# Nanobody substitutions against an anti-sigma regulatory factor

The target is an anti-sigma regulatory factor (Ser/Thr protein kinase) from Stella, possibly a single domain of it: MPAIVLPAEPASVSRLWDWLEVELAHLDLDATRRDAIRLCAEEIATNIVTHAYPDGPAGAQFTVGLDAGPPVALTFEDAGIAFDPTAHQAVPAAGRAEDLDIGGVGIRLVRGFAQGMAYGRAGGTNRLRLTFS

The starting nanobody, numbered sequentially along its chain, is: EVQLVESGGGLVQPGGSLRLSCAASDYKSITPLSGWYRQAPGKGREFVAAIIYDVLAVYADSVKGRFTISRDNSKNTVYLQMNSLRAEDTAVYYCAAYRLGRDRETYWGQGTQVTVSS

Co-folded model of the target and the binder:
């Protein structure tokens, strides 16, 4: 089961995107399904690097595992603060388009495209599992 | 740079229908993800619908079952079919196209007014 360990920093989102392109190519998935999985992964990784370490990452890492399935699944783990990406984020009362950007659209994309989404926290570790039909 | 042009807005009675269109200036620059947002006076811009290619669509709960997003790749156009319109649907509707991944960017149209009133 392939996995990647990444620093909790913005550049890791691009590395995850590239890693998934390679790993998903081994699976019998059409282009639409592969793109949906990668979009979901990008949103989750962005949430980790943006929200998990409000005082800075201090060399922290997160892990992404790919289960070839069936069903295909992604598992994200980080040791940051408790942060459930399935929770609604407050929408600014009035804001620029970028204020409504990834936070609102991204979680709806994950909810719409993933068959299942399960969050848990144990021993200081956030764990999120996405399954795709 | 991608330019998005919305059309199809107007005045309609409650229960009526409108079809919004969003044409892109350069279909090769459009990402696989497109969407519609709306903004009522004094409120923030809210999500309405999004679609990956012409296949996978997601909707805000407030419009699910009444609105349908679709995409015609041959015309590089995204549509929003709005049925059973209500007064609370009154807003400026904005089309959006997303460049995701390393070069995250959202492109917006100028907006088209939809007014639902008796």
């Amino acid at each position: 089961m392939p996995a990647i360990v990444l620093p909790a920093e913005p550049a890791s989102v691009s590395r995850l995107w590239d890693w998934l392109e390679v790993e998903l190519a081994h699976l019998d998935l059409d282009a639409t399904r592969r793109d949906a999985i990668r979009l979901c992964a990008e949103e989750i990784a962005t949430n980790i690097v943006t929200h998990a370490y409000p005082d800075g990452p201090a060399g922290a890492q997160f892990t992404v595992g790919l289960d070839a399935g069936p069903p295909v699944a992604l598992t994200f783990e980080d040791a940051g603060i408790a942060f459930d990406p399935t929770a609604h984020q407050a929408v600014p009362a009035a804001g620029r388009a970028e204020d409504l950007d990834i936070g609102g659209v991204g979680i709806r994309l994950v909810r719409g495209f993933a068959q299942g989404m399960a969050y848990g926290r144990a021993g200081g570790t956030n764990r999120l599992r996405l399954t795709f039909s | 740079e991608v330019q998005l042009v919305e059309s199809g807005g107007g005045l309609v009675q409650p229960g009526g229908s409108l079809r919004l269109s969003c044409a892109a200036s350069d279909y090769k620059s459009i990402t696989p993800l497109s969407g519609w947002y709306r903004q009522a006076p004094g409120k923030g811009r809210e999500f309405v619908a999004a679609i990956i290619y012409d296949v996978l669509a997601v909707y805000a709960d407030s419009v699910k079952g009444r609105f349908t997003i679709s995409r015609d790749n041959s015309k590089n156009t995204v549509y929003l079919q709005m049925n059973s319109l209500r007064a609370e649907d009154t807003a400026v509707y904005y089309c959006a196209a997303y460049r995701l991944g390393r070069d995250r960017e959202t492109y917006w149209g100028q907006g088209t007014q939809v007014t639902v009133s008796s």

All structures and binding effects here are computed, and it would take experiments to confirm them.

1. What do Y53F in CDR2 and R104L in CDR3 do together? They are expected to hurt badly. In the starting nanobody, Tyr53 hydrogen-bonds to target Asp35, while Arg104 forms a salt bridge with target Glu42 and a hydrogen bond with Thr46. The substitutions remove the polar groups behind these bonds, and the mutant cannot be placed reliably on the target. Either could be responsible.

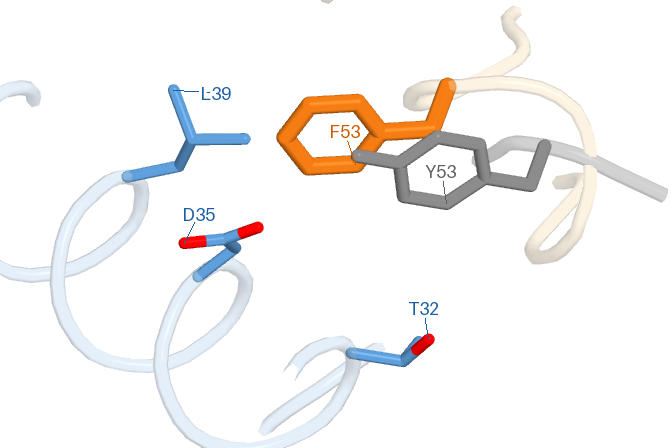
Y53F near target Thr32, Asp35 and Leu39, with the old side chain in gray, the new one in orange and target residues in blue. Only one of the repeated predictions is pictured each time, with dashes for its possible hydrogen bonds; the text goes by what most predictions agree on, which may be fewer bonds.

2. How does CDR3 respond to L100F and R102T? Predicted affinity is about the same. Phe100 keeps leucine's contact with target Leu39 and adds Trp17, while Thr102 only grazes target Ser14, where arginine rested. Binder Tyr98 picks up target Leu39 and Glu42, but Gly101 loses its backbone hydrogen bond to Glu42. The gains and losses may cancel.

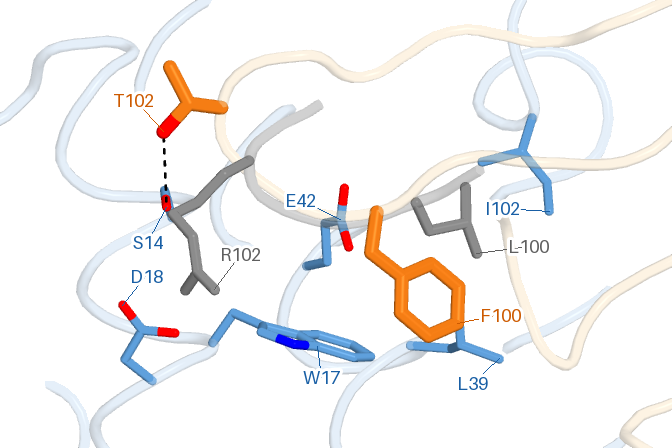
L100F and R102T beside target Ser14, Trp17, Leu39 and Glu42.

3. What happens with Y53L and V58A in CDR2? The mutant underperforms in silico, and its position on the target is uncertain. Leucine cannot supply tyrosine's hydrogen bond to target Asp35, and alanine has less surface than valine to offer target Gly112 and Phe113. Both losses are plausible causes.

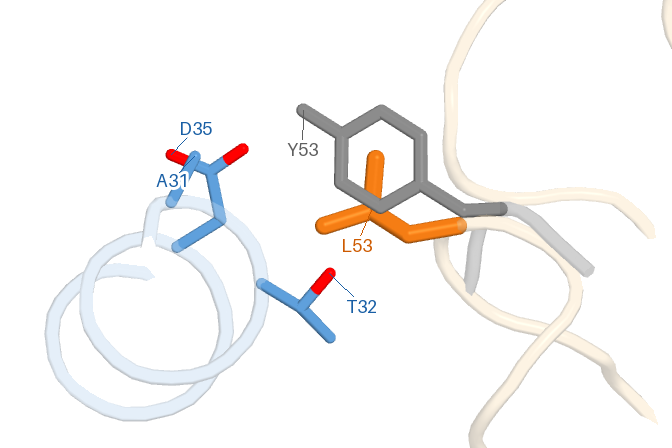
Y53L near target Ala31, Thr32 and Asp35, with the mutant laid onto the earlier design's pose.

4. What about V58T alone? Predicted affinity is higher, and this mutant becomes the parent sequence. Thr58 lies against target Gly112 and Phe113 just as valine did, so the contacts do not explain the gain. Threonine keeps the branched shape and adds a hydroxyl, which may suit a partly exposed site.

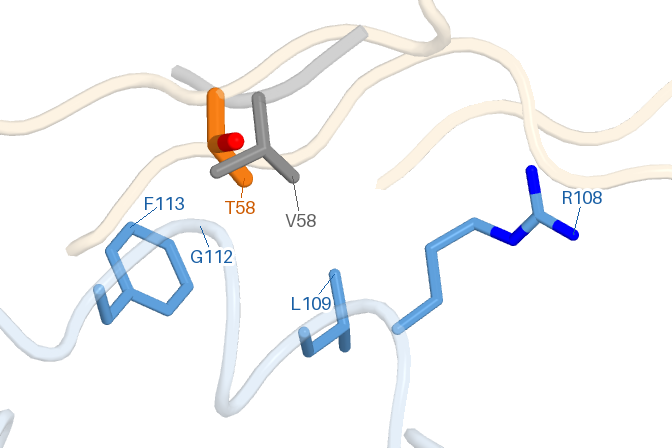
V58T among target Arg108, Leu109, Gly112 and Phe113.

5. How do the neighboring substitutions I52L and Y53D fare? They are expected to help, and both join the parent sequence. Leu52 keeps target Ala36 and Phe113 and trades Thr32 for Asp35, which binder Pro32 now also touches. Asp53 hydrogen-bonds to target Thr32 in place of tyrosine's bond to Asp35, although this brings two negative charges close together. Neither substitution can be credited alone, but the tyrosine is evidently replaceable.

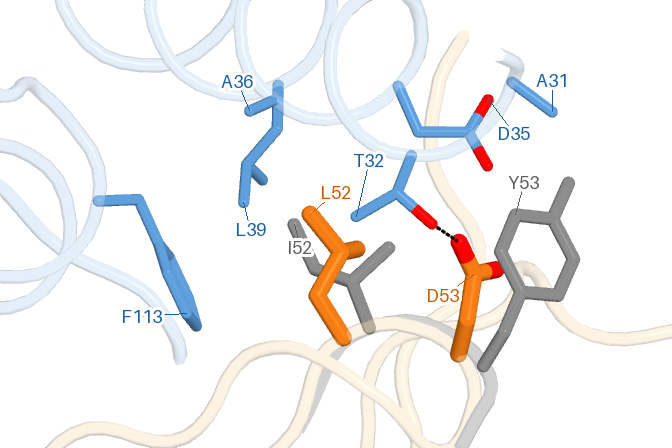
I52L and Y53D with target Thr32, Asp35, Ala36 and Phe113.

6. What is the effect of T58S in CDR2 with T106L in CDR3? Predicted affinity is lower. Ser58 retains target Phe113 but loses Gly112. Leu106 only brushes the target's Leu100 and Asp101, where threonine had no lasting contact, and framework Arg45 gains target Ala97. Since valine and threonine both reach Gly112, the branch at 58 may matter, though Leu106 could share the blame.

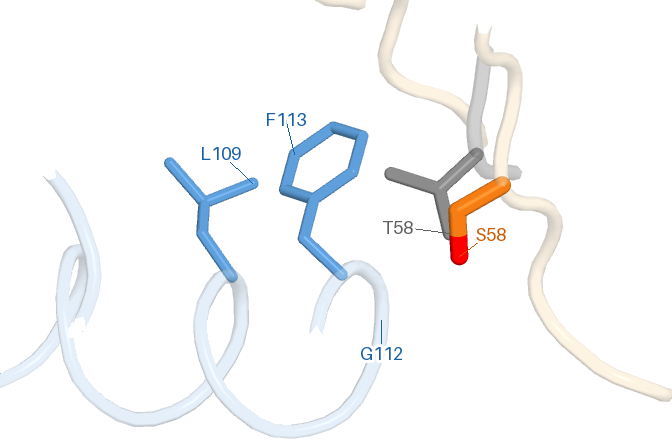
T58S beside target Leu109, Gly112 and Phe113.

7. What comes of A50E and V55L in CDR2? The mutant underperforms in silico by a wide margin, with no dependable binding pose. In the parent sequence, Val55 rests on target Thr32, and Ala50 sits just at the edge of target Leu109 and Phe113. A larger, charged side chain probably fits poorly beside those hydrophobic residues, but the effect of Leu55 cannot be separated out.

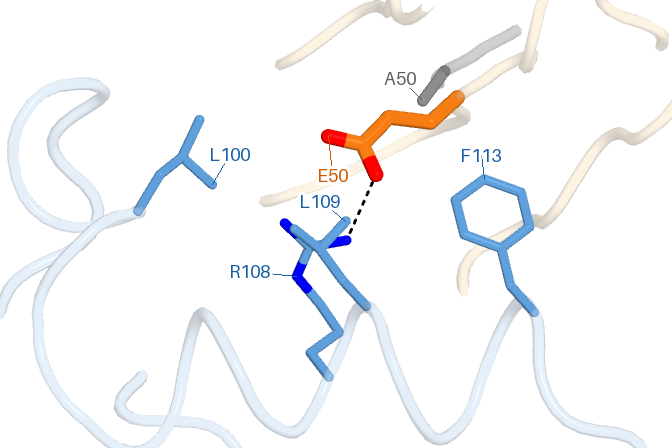
A50E near target Arg108, Leu109 and Phe113.

8. Does R102P change anything? Predicted affinity is essentially unchanged. Binder Arg102, which by now forms a salt bridge with target Asp18, gives way to a proline nestled against target Ser14 and Trp17. Binder Leu52 also gains target Thr32. The salt bridge seems dispensable, perhaps because the new packing makes up for it.

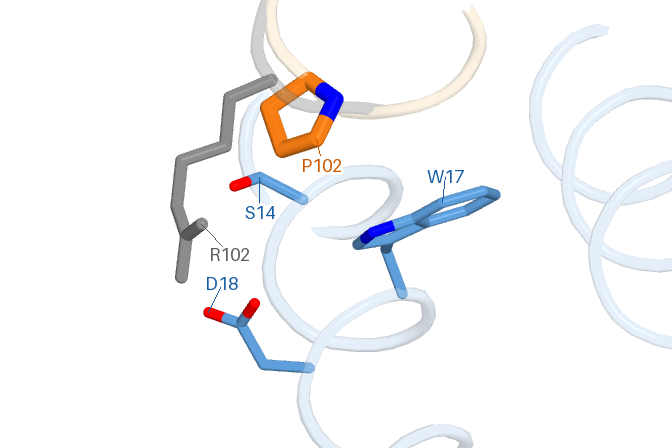
R102P with target Ser14, Trp17 and Asp18.

9. And R104N, two positions along? It is expected to hurt. Arg104 in the parent sequence forms salt bridges with target Glu42 and Glu43, whereas the shorter, neutral asparagine hardly reaches Glu42. Binder Leu52 again gains target Thr32. This acidic patch appears to want a long, positive side chain, which also fits the first mutant's result with leucine here.

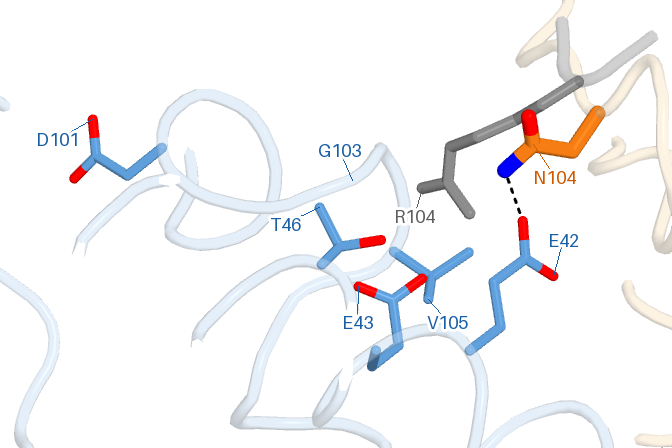
R104N near target Glu42, Glu43 and Thr46.

10. Where do L56M and R102K leave the design? It performs about as well as the parent sequence in silico. Met56 keeps leucine's contact with target Phe113 and extends to Thr32, which binder Leu52 also touches. Lys102 preserves the salt bridge to target Asp18. Both substitutions conserve the original chemistry, which may be why little changes.

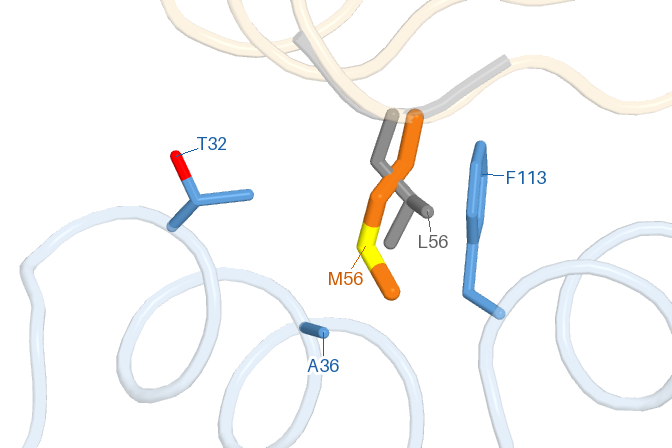
L56M beside target Thr32, Ala36 and Phe113.

11. What follows from L33A in CDR1 and L56K in CDR2? The mutant outperforms the parent sequence in silico and replaces it. Leu33 touched target Leu39, Val105 and Phe113, while alanine only skims Leu39. Lys56 stays against target Phe113 and adds a hydrogen bond to its backbone. The nanobody shifts, so that its Leu52 meets target Thr32, and its Tyr98 takes over target Leu109 from framework Phe47. The gain could come from the new bond, from room freed at 33, or both.

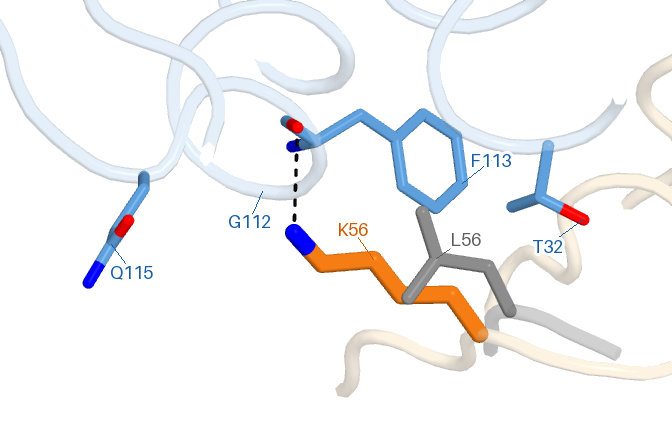
L56K with target Gly112, Phe113 and Gln115.

12. How does I51R in CDR2 combine with L100P in CDR3? Predicted affinity is much lower. Position 51 has little contact with target Phe113 either way. Binder Leu100 spanned target Trp17, Leu39 and Glu42, and proline keeps only Trp17. Binder Tyr98 gains target Leu39 and Glu43, but Tyr59 loses a backbone hydrogen bond to target Arg108. Lost packing may be the cause, or arginine may disturb the nanobody's fold, since residue 51 usually points inward.

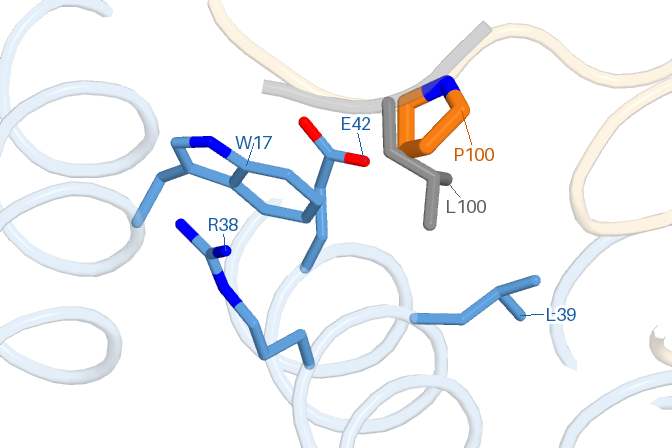
L100P near target Trp17, Leu39 and Glu42.

13. What does A50I do on its own? It is expected to hurt considerably. Ala50 now sits against target Phe113, and isoleucine adds Leu109. However, binder Leu52 loses target Thr32, Tyr98 loses target Leu109, and Tyr59 loses its bond to target Arg108. The extra bulk probably wedges the surfaces apart.

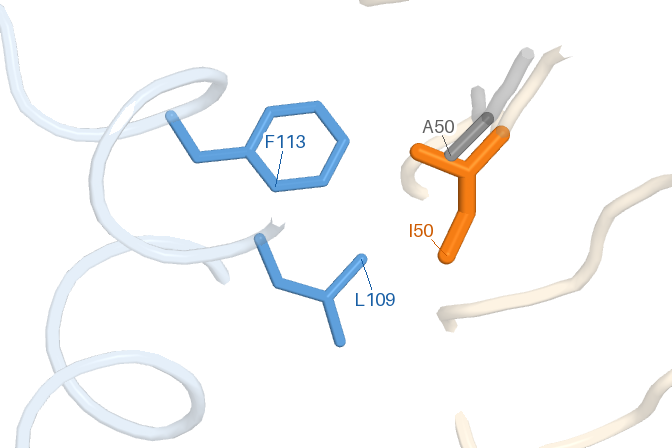
A50I against target Leu109 and Phe113.

14. How does P32R in CDR1 compare? It underperforms in silico. Arginine keeps proline's contact with target Asp35 and adds a salt bridge to it, but binder Lys56 loses its hydrogen bond to the target's Phe113 backbone. An exposed charge pair may be worth less than that bond and the rigidity proline gives the loop.

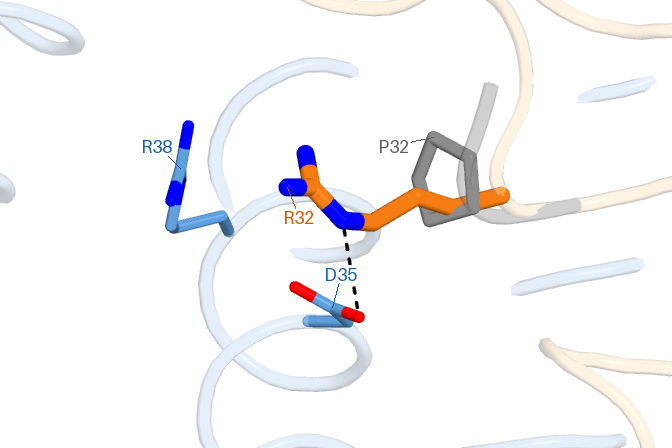
P32R beside target Asp35 and Arg38.

15. Does A50L behave like A50I or differently? Predicted affinity is again far lower. Leucine likewise adds target Leu109 to alanine's contact with Phe113, and binder Tyr59 again loses its bond to target Arg108. Glutamate, isoleucine and leucine at 50 all accompany large drops, which suggests a space that fits only a small side chain.

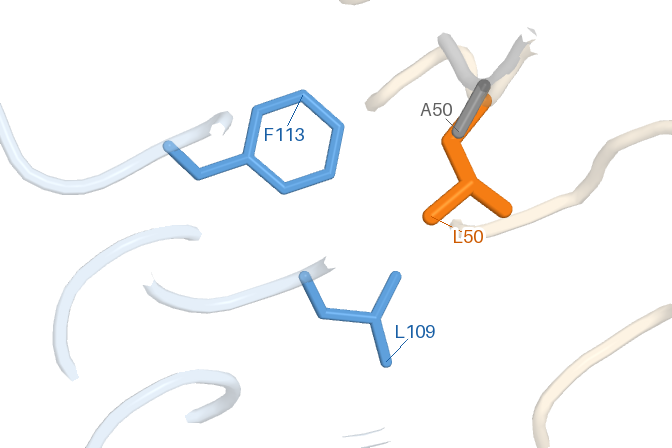
A50L against target Leu109 and Phe113.

16. What is the result of Y59L in CDR2 with L100I in CDR3? The pair is expected to make little difference. Leu59 has no persistent target contact, so the backbone bond to target Arg108 disappears. Ile100 holds target Trp17 and Leu39 while letting go of Glu42. Those hydrophobic contacts seem to be the ones that count, and losing the Arg108 bond probably does not by itself explain the drops at position 50.

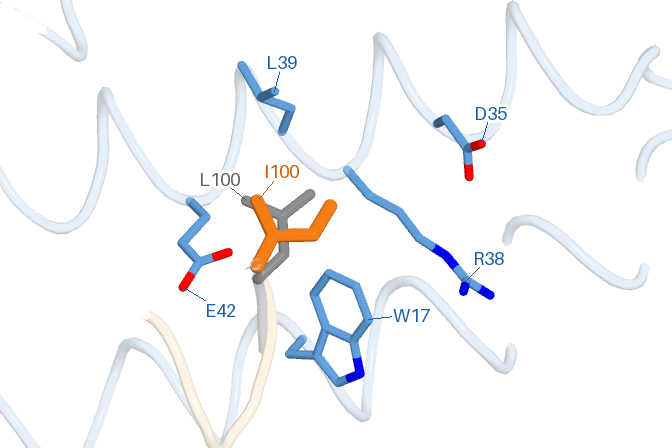
L100I with target Trp17, Leu39 and Glu42.

17. What happens when L52Q is paired with L100F? The mutant underperforms sharply in silico and has no clearly defined pose. Binder Leu52 lay among target Thr32, Asp35, Ala36 and Phe113, a largely nonpolar contact that may suit glutamine's amide poorly. Phe100 was tolerated in the second mutant, so Gln52 is the likelier cause, although the surrounding sequence has changed since then.

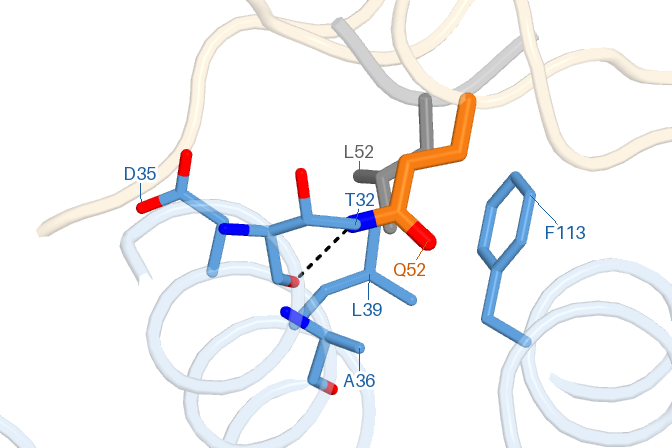
L52Q among target Thr32, Asp35, Ala36 and Phe113.

18. What do Y98R and G101E do in CDR3? Predicted affinity is lower. Arg98 leaves tyrosine's partner, target Leu109, for Leu39 and salt bridges with Glu42 and Glu43. Binder Glu101 lacks glycine's backbone hydrogen bond to Glu42 and makes only faint contact there and at Trp17. New contacts from binder Leu100 and Arg102 do not compensate. Giving up glycine's flexibility and adding a negative charge near Glu42 may be costly, as may losing the tyrosine.

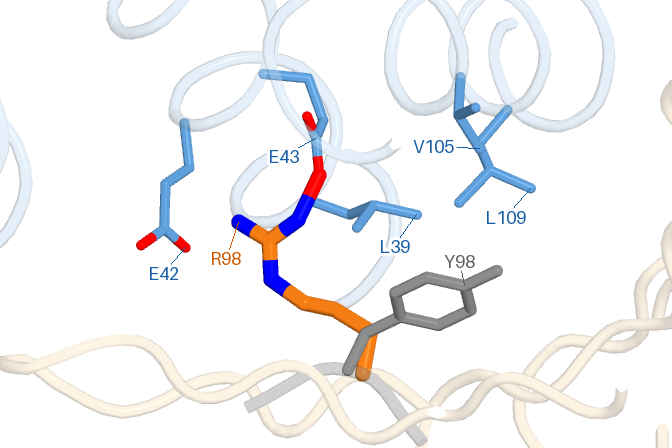
Y98R near target Leu39, Glu42, Glu43 and Leu109.

The best design overall is the eleventh mutant, which carries L33A, I52L, Y53D, L56K and V58T. Its predicted affinity is far higher than that of the starting nanobody, and its modelled interface is moderately confident.

Its sequence is: EVQLVESGGGLVQPGGSLRLSCAASDYKSITPASGWYRQAPGKGREFVAAILDDVKATYADSVKGRFTISRDNSKNTVYLQMNSLRAEDTAVYYCAAYRLGRDRETYWGQGTQVTVSS

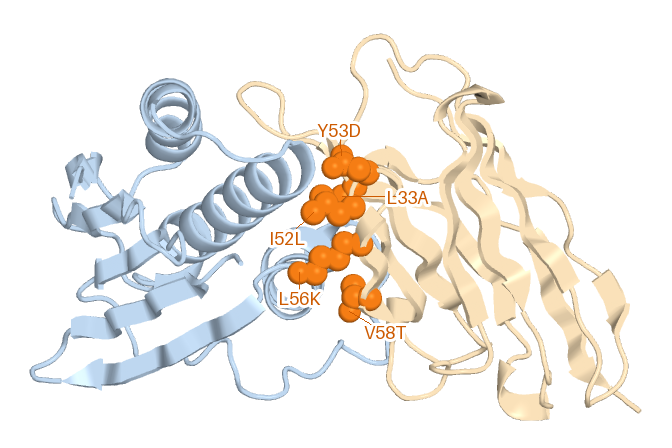
The final complex, with the target in pale blue, the nanobody in pale orange and the side chains that differ from the start as orange spheres.

The predictions favor a close fit of CDR2 around target Phe113: a small alanine at binder position 50, a hydrophobic leucine at 52, and a threonine at 58, which in the final model also hydrogen-bonds to target Arg108. Lys56 bonds to the Phe113 backbone and Asp53 to target Thr32, though their benefits, like those of Leu52 and Ala33, are seen only in pairs.

In CDR3, the predictions favor arginine at 104 facing target Glu42 and Glu43, and a sizeable hydrophobic residue at 100 covering target Trp17 and Leu39. Tyr98 against target Leu109 and Gly101 bonded to Glu42 look worth keeping, while position 102 accepts varied side chains.

The changes to avoid, by these estimates, are bulk at 50, loss of the charge at 104, and probably a polar residue at 52, a smaller one at 58 or proline at 100. Added contacts, even the salt bridges from arginine at 32 or 98, bring no predicted gain in mutants where they come at the expense of existing ones.